# Nanobody mutations at the surface of L-dopachrome isomerase

The target is L-dopachrome isomerase from Flavonifractor.

Target sequence: MPCIVMYTNVEVPKEKAEELKKALVVSWEKLPGKSERWLMTTIRDNTTMFFGGKDTPAAFVNFKILGSLGRENCEILNEEFLTDVSQVLGIQKERIFVAHDECPSWGWVKN

Starting nanobody, numbered sequentially: QVQLQESGGGLVQAGGSLRVSCAASGRPVNNLNMAWFRQAPGKEREFLAAMLLPGEKEYGDSVRGRFTISRDYAKNSVDLQLDGLRPEDTAVYYCAATSQFYDEPKEEYFDYWGQGTQVTVSS

In silico complex, binder last:
């Protein structure tokens, strides 16, 4: 279950959130066999955020995945997600960070 | 790490039935996309069935209507019921698993493989 959790101190109106979601999906789908079908995207705007002692525009993307995508795929997504956030939200690339969280366990309904 | 162990293979007469089971260790089966493949001597590995999370089932064309995949949470296994067996069903049956979500159960998407169980169908 892939889940993109993005935090930013910038306000993200609904139209921008939809634009960002579309860009992130395109980037995700560059990986073979991946689609939006199983992708969750959540955007937390207007958060209190400091980087380098400053509260100027910044963002942090925590990408949660069950198991591992492997190093090469993580590096692809790091570059793609960082670029997507910068382009859509106008945040300087130097103030955007992407981290992968390889979850050993995931819960959902049993059928 | 996930380890897979197949069981339930054997010799059966044409028209008979077998149940093969794939027990997973290291991760619950509700955190795995699991599939069955088979390979006969001199042939390419063939997709049979998949149990995709959360509970979606897919079948290969050659076995649709004869084979049934199911999940057993108590045994932490994914089982394949083989009905209406024919001599051409003779093969080694392999279990495979991945934690990753893919749109289709392609062989190259599976990270973990069992050693296989032999199914032999006599005339």
């Amino acid at each position: 279950m892939p889940c993109i959790v993005m935090y930013t101190n910038v306000e993200v109106p609904k139209e921008k959130a939809e634009e960002l979601k579309k860009a992130l999906v395109v980037s995700w789908e560059k990986l073979p066999g991946k689609s939006e079908r199983w992708l969750m995207t959540t955007i937390r705007d207007n958060t209190t955020m400091f980087f380098g002692g400053k509260d100027t525009p910044a963002a942090f993307v925590n990408f949660k995945i069950l198991g591992s995508l492997g190093r090469e795929n993580c590096e692809i997504l790091n570059e793609e997600f960082l670029t997507d956030v910068s382009q859509v939200l106008g945040i300087q690339k130097e103030r955007i960070f992407v981290a992968h969280d390889e979850c050993p366990s995931w819960g959902w309904v049993k059928n | 790490q996930v380890q897979l162990q197949e069981s339930g293979g054997g010799l059966v007469q044409a028209g008979g039935s077998l149940r093969v089971s794939c027990a997973a260790s290291g991760r619950p089966v509700n955190n795995l996309n699991m599939a069955w493949f088979r390979q006969a001597p001199g042939k390419e590995r063939e997709f049979l069935a998949a149990m995709l999370l959360p509970g979606e089932k897919e079948y290969g064309d050659s076995v649709r209507g004869r084979f049934t995949i199911s999940r057993d949470y108590a045994k932490n296994s994914v089982d394949l019921q083989l009905d209406g067996l024919r001599p051409e069903d003779t093969a080694v049956y392999y279990c495979a698993a991945t934690s990753q979500f893919y749109d289709e159960p392609k062989e190259e998407y599976f990270d973990y493989w069992g050693q296989g169980t032999q199914v032999t169908v006599s005339s």

Every structure here, and every gain or loss in binding, is computed rather than measured.

## The CDR3 loop

Q: Does the N30S, Q100E, F101W, D103E mutant outperform the starting nanobody?

A: Yes, by a wide predicted margin, and it becomes the working design. The start has no reliable pose. Now the binder's Trp101 nestles among target Met1, Pro2, Trp28, Lys34, Trp38, Ile65 and Leu66, a largely hydrophobic site suited to a broad ring. Binder Glu100 forms a salt bridge with target Lys34 and a hydrogen bond with Asn73, while binder Glu103 hydrogen-bonds to target Gly33 and Ser35. In CDR1, Ser30 only grazes target Leu66. The mutations share the credit.

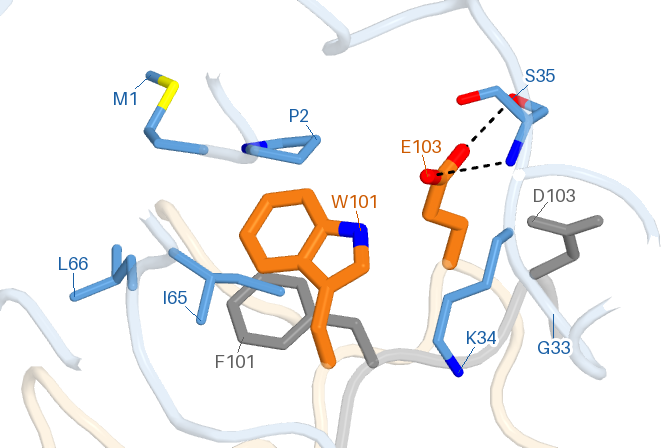
F101W and D103E near target Met1, Lys34, Ser35 and Leu66, with the old binder laid onto the new pose: old side chains gray, new ones orange, target residues blue. These views use one predicted model apiece and draw its polar contacts as dashes; the text counts only contacts that most of the models share.

Q: Do E100Q, W101F, E103D and D111E sacrifice binding strength?

A: Yes, predicted strength falls sharply. Restoring the original CDR3 residues removes a charge, shrinks the ring and shortens an acid, and no dependable pose remains. Binder Asp111 had no stable contact, so the reversions are the likelier cause.

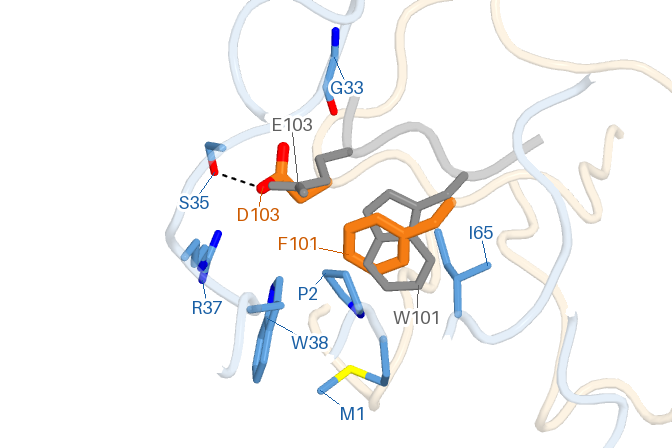
W101F and E103D with target Met1, Pro2, Ser35 and Trp38.

Q: Would N31K with E100K be a step backward?

A: Yes, a long one in the prediction, leaving no credible pose. In CDR1, Asn31 had hydrogen-bonded to the backbone of target Pro104. A lysine at binder position 100 would also face target Lys34, plausibly turning attraction into repulsion.

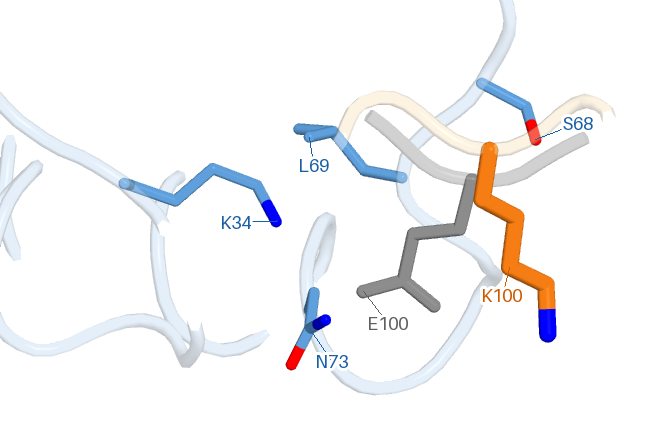
E100K with target Lys34, Ser68, Leu69 and Asn73.

## CDR2 and the neighbouring loops

Q: Is L53M something I'd regret ordering?

A: No, predicted binding improves greatly, and this mutant becomes the working design. In CDR2, Leu53 rested on target Leu66; the longer, flexible methionine reaches Gly67 too and may fit that loop better. Binder Glu103 also settles against target Gly33, although binder Pro54 and Glu56 lose their packing with target Met1 and Trp38, respectively.

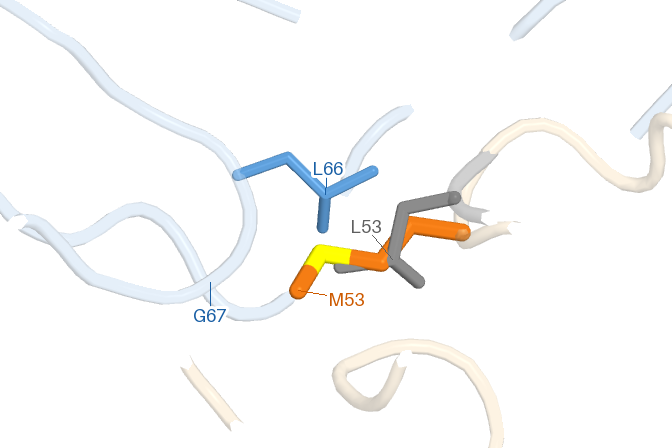
L53M beside target Leu66 and Gly67.

Q: Which binds more tightly, the E100S, W101F, E103D, E104D mutant or the working design?

A: The working design, by far, in the prediction. The mutant has no convincing pose. Serine cannot form the salt bridge to target Lys34, and the smaller Phe101 and Asp103 may fill their sites less well. Binder Glu104 had only brushed target Gly33.

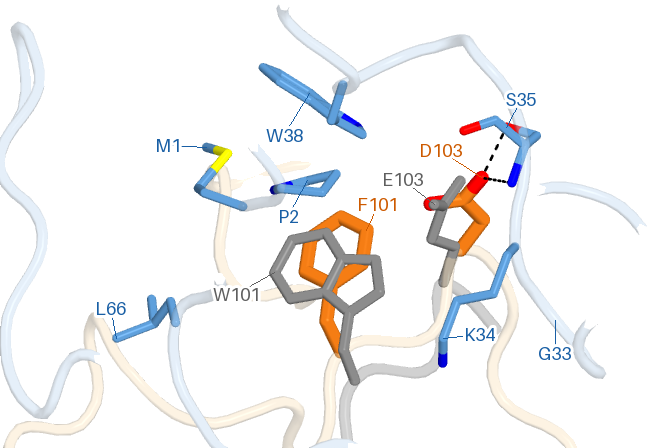
W101F and E103D with target Met1, Lys34, Ser35 and Trp38.

Q: Is it correct that the R27S, E103M mutant outperforms the working design?

A: No, it is predicted to do much worse. Binder Met103 keeps the backbone bond to target Gly33 and touches Trp38, but loses the hydrogen bonds to Ser35, probably for want of a carboxylate. Binder Ser99 also loses a hydrogen bond to target Ser68. In CDR1, Ser27 gives up arginine's faint contacts with target Gly67 and Glu102.

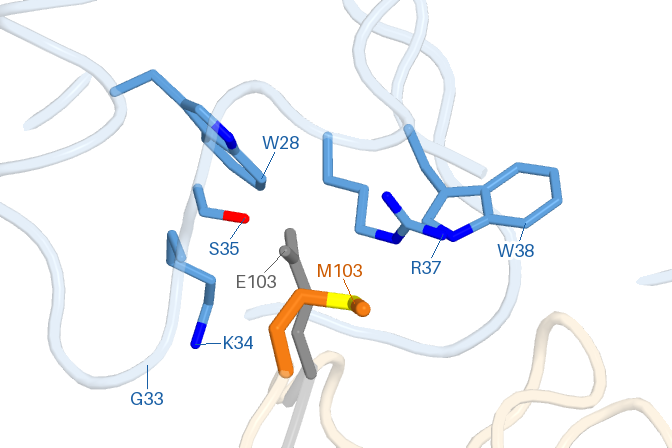
E103M with target Gly33, Lys34, Ser35 and Trp38.

Q: Do R27Q, E56K, Y102M and E104L cost binding strength?

A: Yes, the predicted cost is heavy, and the pose becomes uncertain. In CDR2, Glu56 had formed a salt bridge with target Arg37, which lysine would tend to repel. Binder Tyr102 had rested on target Pro32, whereas Arg27 and Glu104 made only light contact. No single mutation can be blamed.

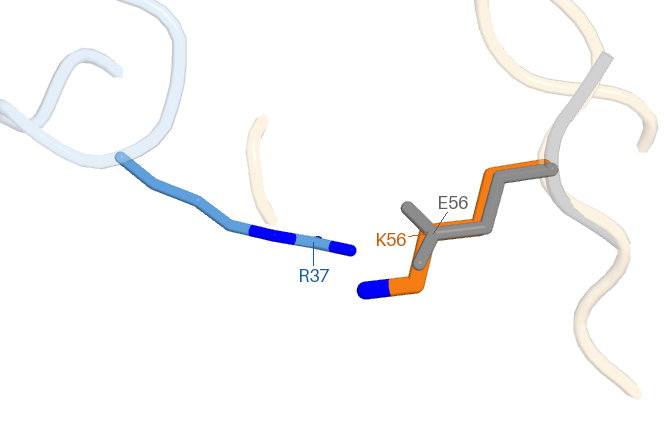
E56K near target Arg37, with the mutant laid onto the earlier design's pose.

Q: Would S99D set this binder back?

A: Yes, predicted binding worsens. Binder residue 99 keeps its backbone bonds to target Ser68 but loses the side-chain hydrogen bond. Serine's small hydroxyl can donate as well as accept, which may suit this spot better than a carboxylate.

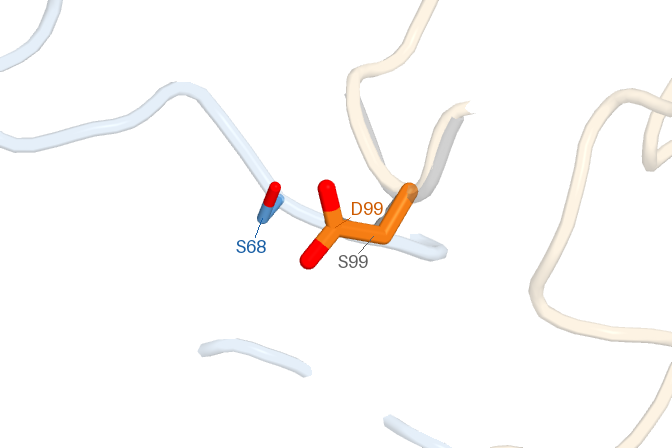
S99D beside target Ser68.

Q: Would I regret ordering P54V with E104M?

A: No, binding is predicted to improve, and both mutations join the working design. Binder Val54 lies against target Trp38, as proline did, while binder Met104 packs against target Gly33, which glutamate only skimmed. Binder Glu103 and Tyr109 lose packing with target Gly33 and Pro32, respectively. Better nonpolar fit may contribute, but neither mutation is tested alone.

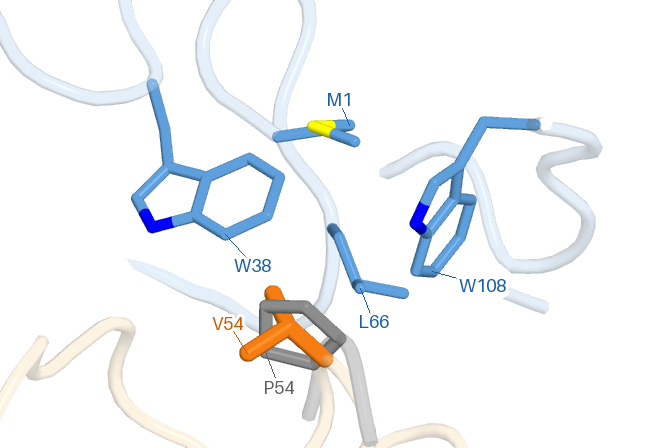
P54V with target Met1, Trp38, Leu66 and Trp108.

## Around target Pro32 and Ser68

Q: Between the Y102Q mutant and the working design, which binds more tightly?

A: The prediction favors the working design. Binder Gln102 gains a hydrogen bond to target Lys34 but gives up tyrosine's packing on Pro32, and binder Met104 leaves target Gly33. An aromatic ring against proline seems worth more than the new polar contact.

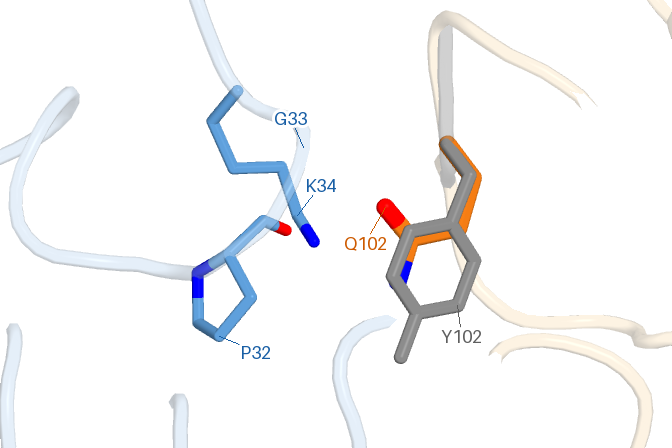
Y102Q with target Pro32, Gly33 and Lys34.

Q: Does the S99R, E100Y, W101F, E103D mutant outperform the working design?

A: No, it falls far short in the prediction, though it still docks. Binder Tyr100 lies along target Ser68 to Gly70 without glutamate's bonds to Lys34 and Asn73. Binder Phe101 misses target Leu66, and Asp103 keeps its hydrogen bonds but loses its packing. Binder Arg99 retains only a backbone link to target Ser68, and the salt bridge from binder Arg27 to target Glu102 disappears. These losses probably add up.

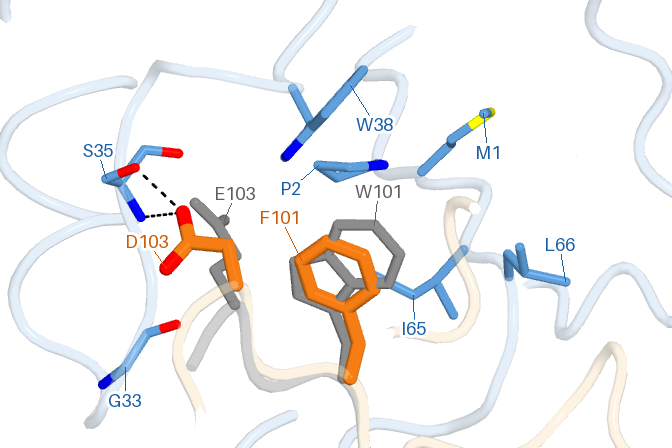
W101F and E103D with target Met1, Ser35, Trp38 and Leu66.

Q: Do N31K and S99R sacrifice binding strength?

A: Yes, predicted strength drops. Binder Lys31 loses asparagine's hydrogen bond to target Pro104, Arg99 loses some bonding to target Ser68, and the Arg27 salt bridge goes again. Both sites may prefer short polar side chains. The pose survives N31K here, hinting that E100K drove the earlier collapse.

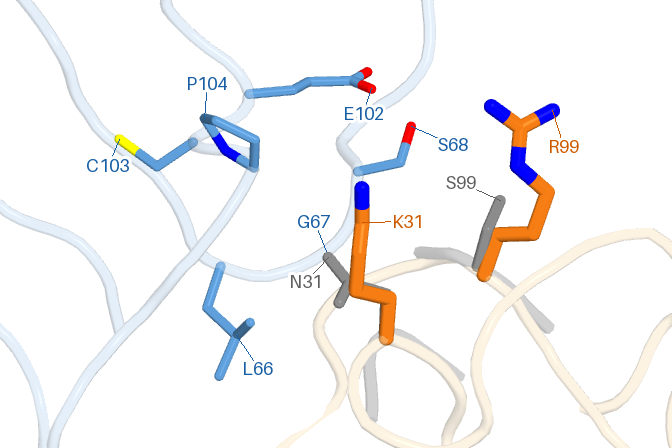
N31K and S99R with target Leu66, Ser68, Glu102 and Pro104.

Q: Would E100Y with Y102K be a step backward?

A: Yes, predicted binding is much weaker, with no trustworthy pose. The pair removes the acid that engaged target Lys34 and the ring that covered Pro32. It also puts a positive charge near Lys34, which may compound the loss.

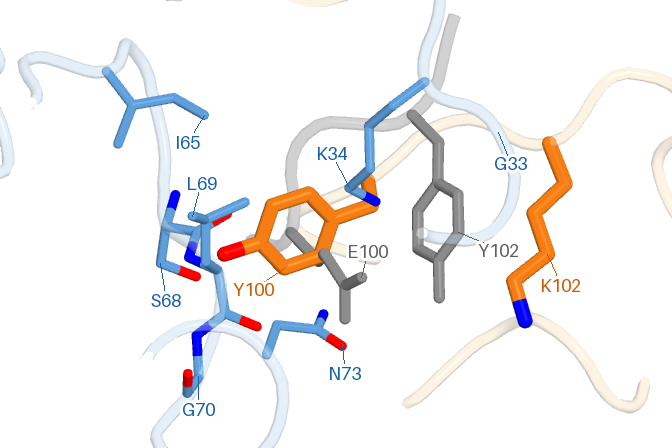
E100Y and Y102K near target Lys34, Ser68 and Asn73, with the mutant laid onto the earlier design's pose.

## Target Ser35, Trp38 and their surroundings

Q: Is E103Y an order I'd regret?

A: Probably, since predicted binding plunges and the pose is no longer dependable. Binder Glu103 had hydrogen-bonded to both the backbone and side chain of target Ser35 while lying against Lys34 and Trp38. A bulky, neutral ring apparently cannot reproduce that fit.

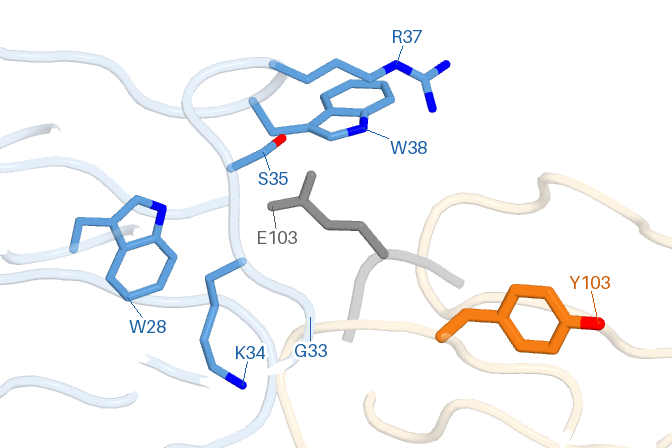
E103Y near target Lys34, Ser35 and Trp38, with the mutant laid onto the earlier design's pose.

Q: Which binds more tightly, the W101I, E103L mutant or the working design?

A: The working design, by a large predicted margin. The mutant finds no reliable pose. Isoleucine probably underfills the site between target Met1, Trp28 and Leu66, and leucine offers no side-chain hydrogen bonds to Ser35.

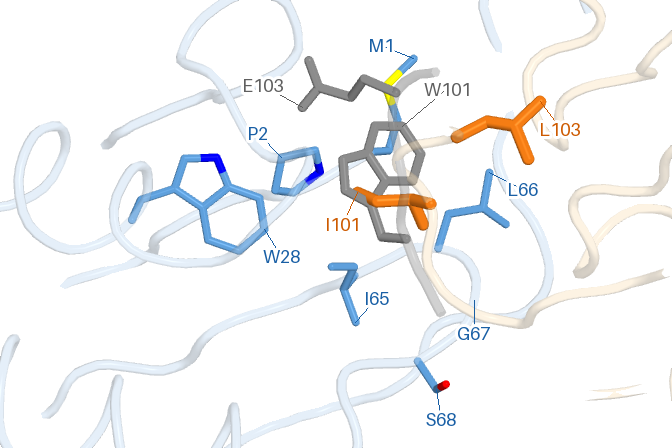
W101I and E103L near target Met1, Trp28 and Leu66, with the mutant laid onto the earlier design's pose.

Q: Is it correct that Y109A improves on the working design?

A: No, it is predicted to be far worse. In CDR3, Tyr109 only grazed target Pro32 and Gly33, and alanine makes no lasting contact. Binder Tyr102 replaces Met104 against Gly33. These small shifts do not explain so large a loss; the tyrosine may support the loop's shape.

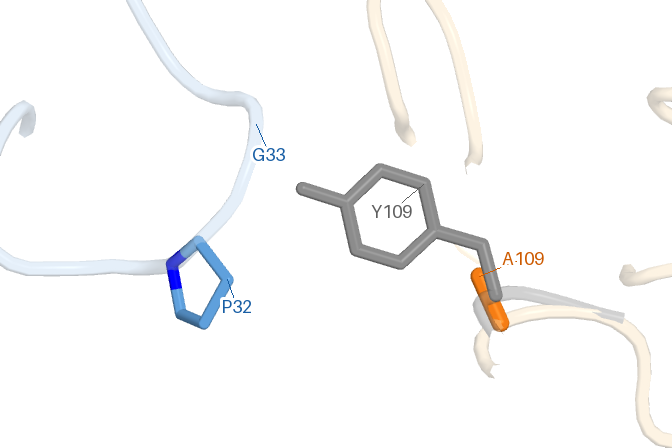
Y109A with target Pro32 and Gly33.

Q: Do S99A and Y102I give up binding strength?

A: Yes, a great deal in the prediction. Binder Ala99 lacks the hydroxyl that bonded to target Ser68, and binder Ile102 leaves target Pro32, just brushing Gly33 and Lys34. Binder Tyr109 moves onto Pro32 and Gly33 as Met104 loses contact, evidently without compensating.

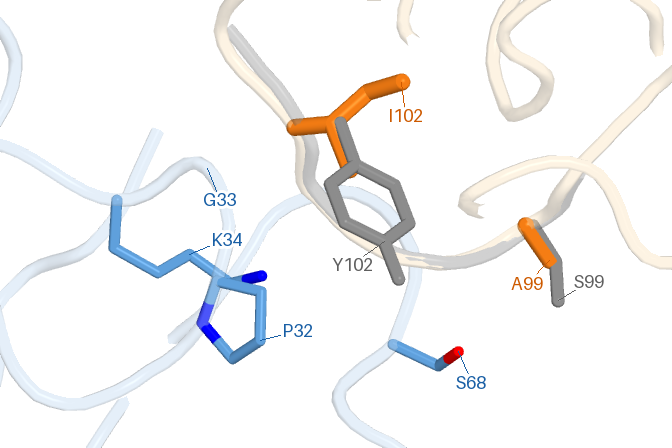
S99A and Y102I with target Pro32, Gly33, Lys34 and Ser68.

## What this target wants

The best design carries N30S, L53M, P54V, Q100E, F101W, D103E and E104M. It has a confidently modelled interface and is predicted to bind far better than the start.

Final sequence: QVQLQESGGGLVQAGGSLRVSCAASGRPVSNLNMAWFRQAPGKEREFLAAMLMVGEKEYGDSVRGRFTISRDYAKNSVDLQLDGLRPEDTAVYYCAATSEWYEMPKEEYFDYWGQGTQVTVSS

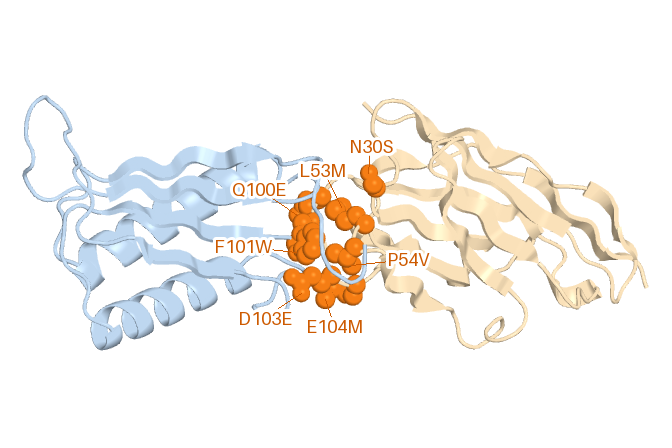
The whole final complex, target pale blue and binder pale orange, with side chains that differ from the start as orange spheres.

The predictions favor an interface centred on CDR3. Binder position 101 suits a large aromatic, tryptophan, in the site lined by target Met1, Pro2, Trp28, Trp38, Ile65 and Leu66. Glutamates flank it, with Glu100 facing target Lys34 and Asn73, and Glu103 facing Ser35. Binder Ser99 supplies a small hydroxyl for target Ser68, and Tyr102 a ring for Pro32. Binder Tyr109 is worth keeping despite its light contact.

Around this core, the favored binder has nonpolar Met53, Val54 and Met104 against target Leu66, Trp38 and Gly33, respectively. Binder Arg27, Asn31 and Glu56 pair with target Glu102, Pro104 and Arg37, though none is mutated alone.

The predictions argue against positive charges facing target Lys34 or Arg37, smaller side chains at binder position 101, losing the glutamate at 100 or 103, and replacing Ser99, Tyr102 or Tyr109.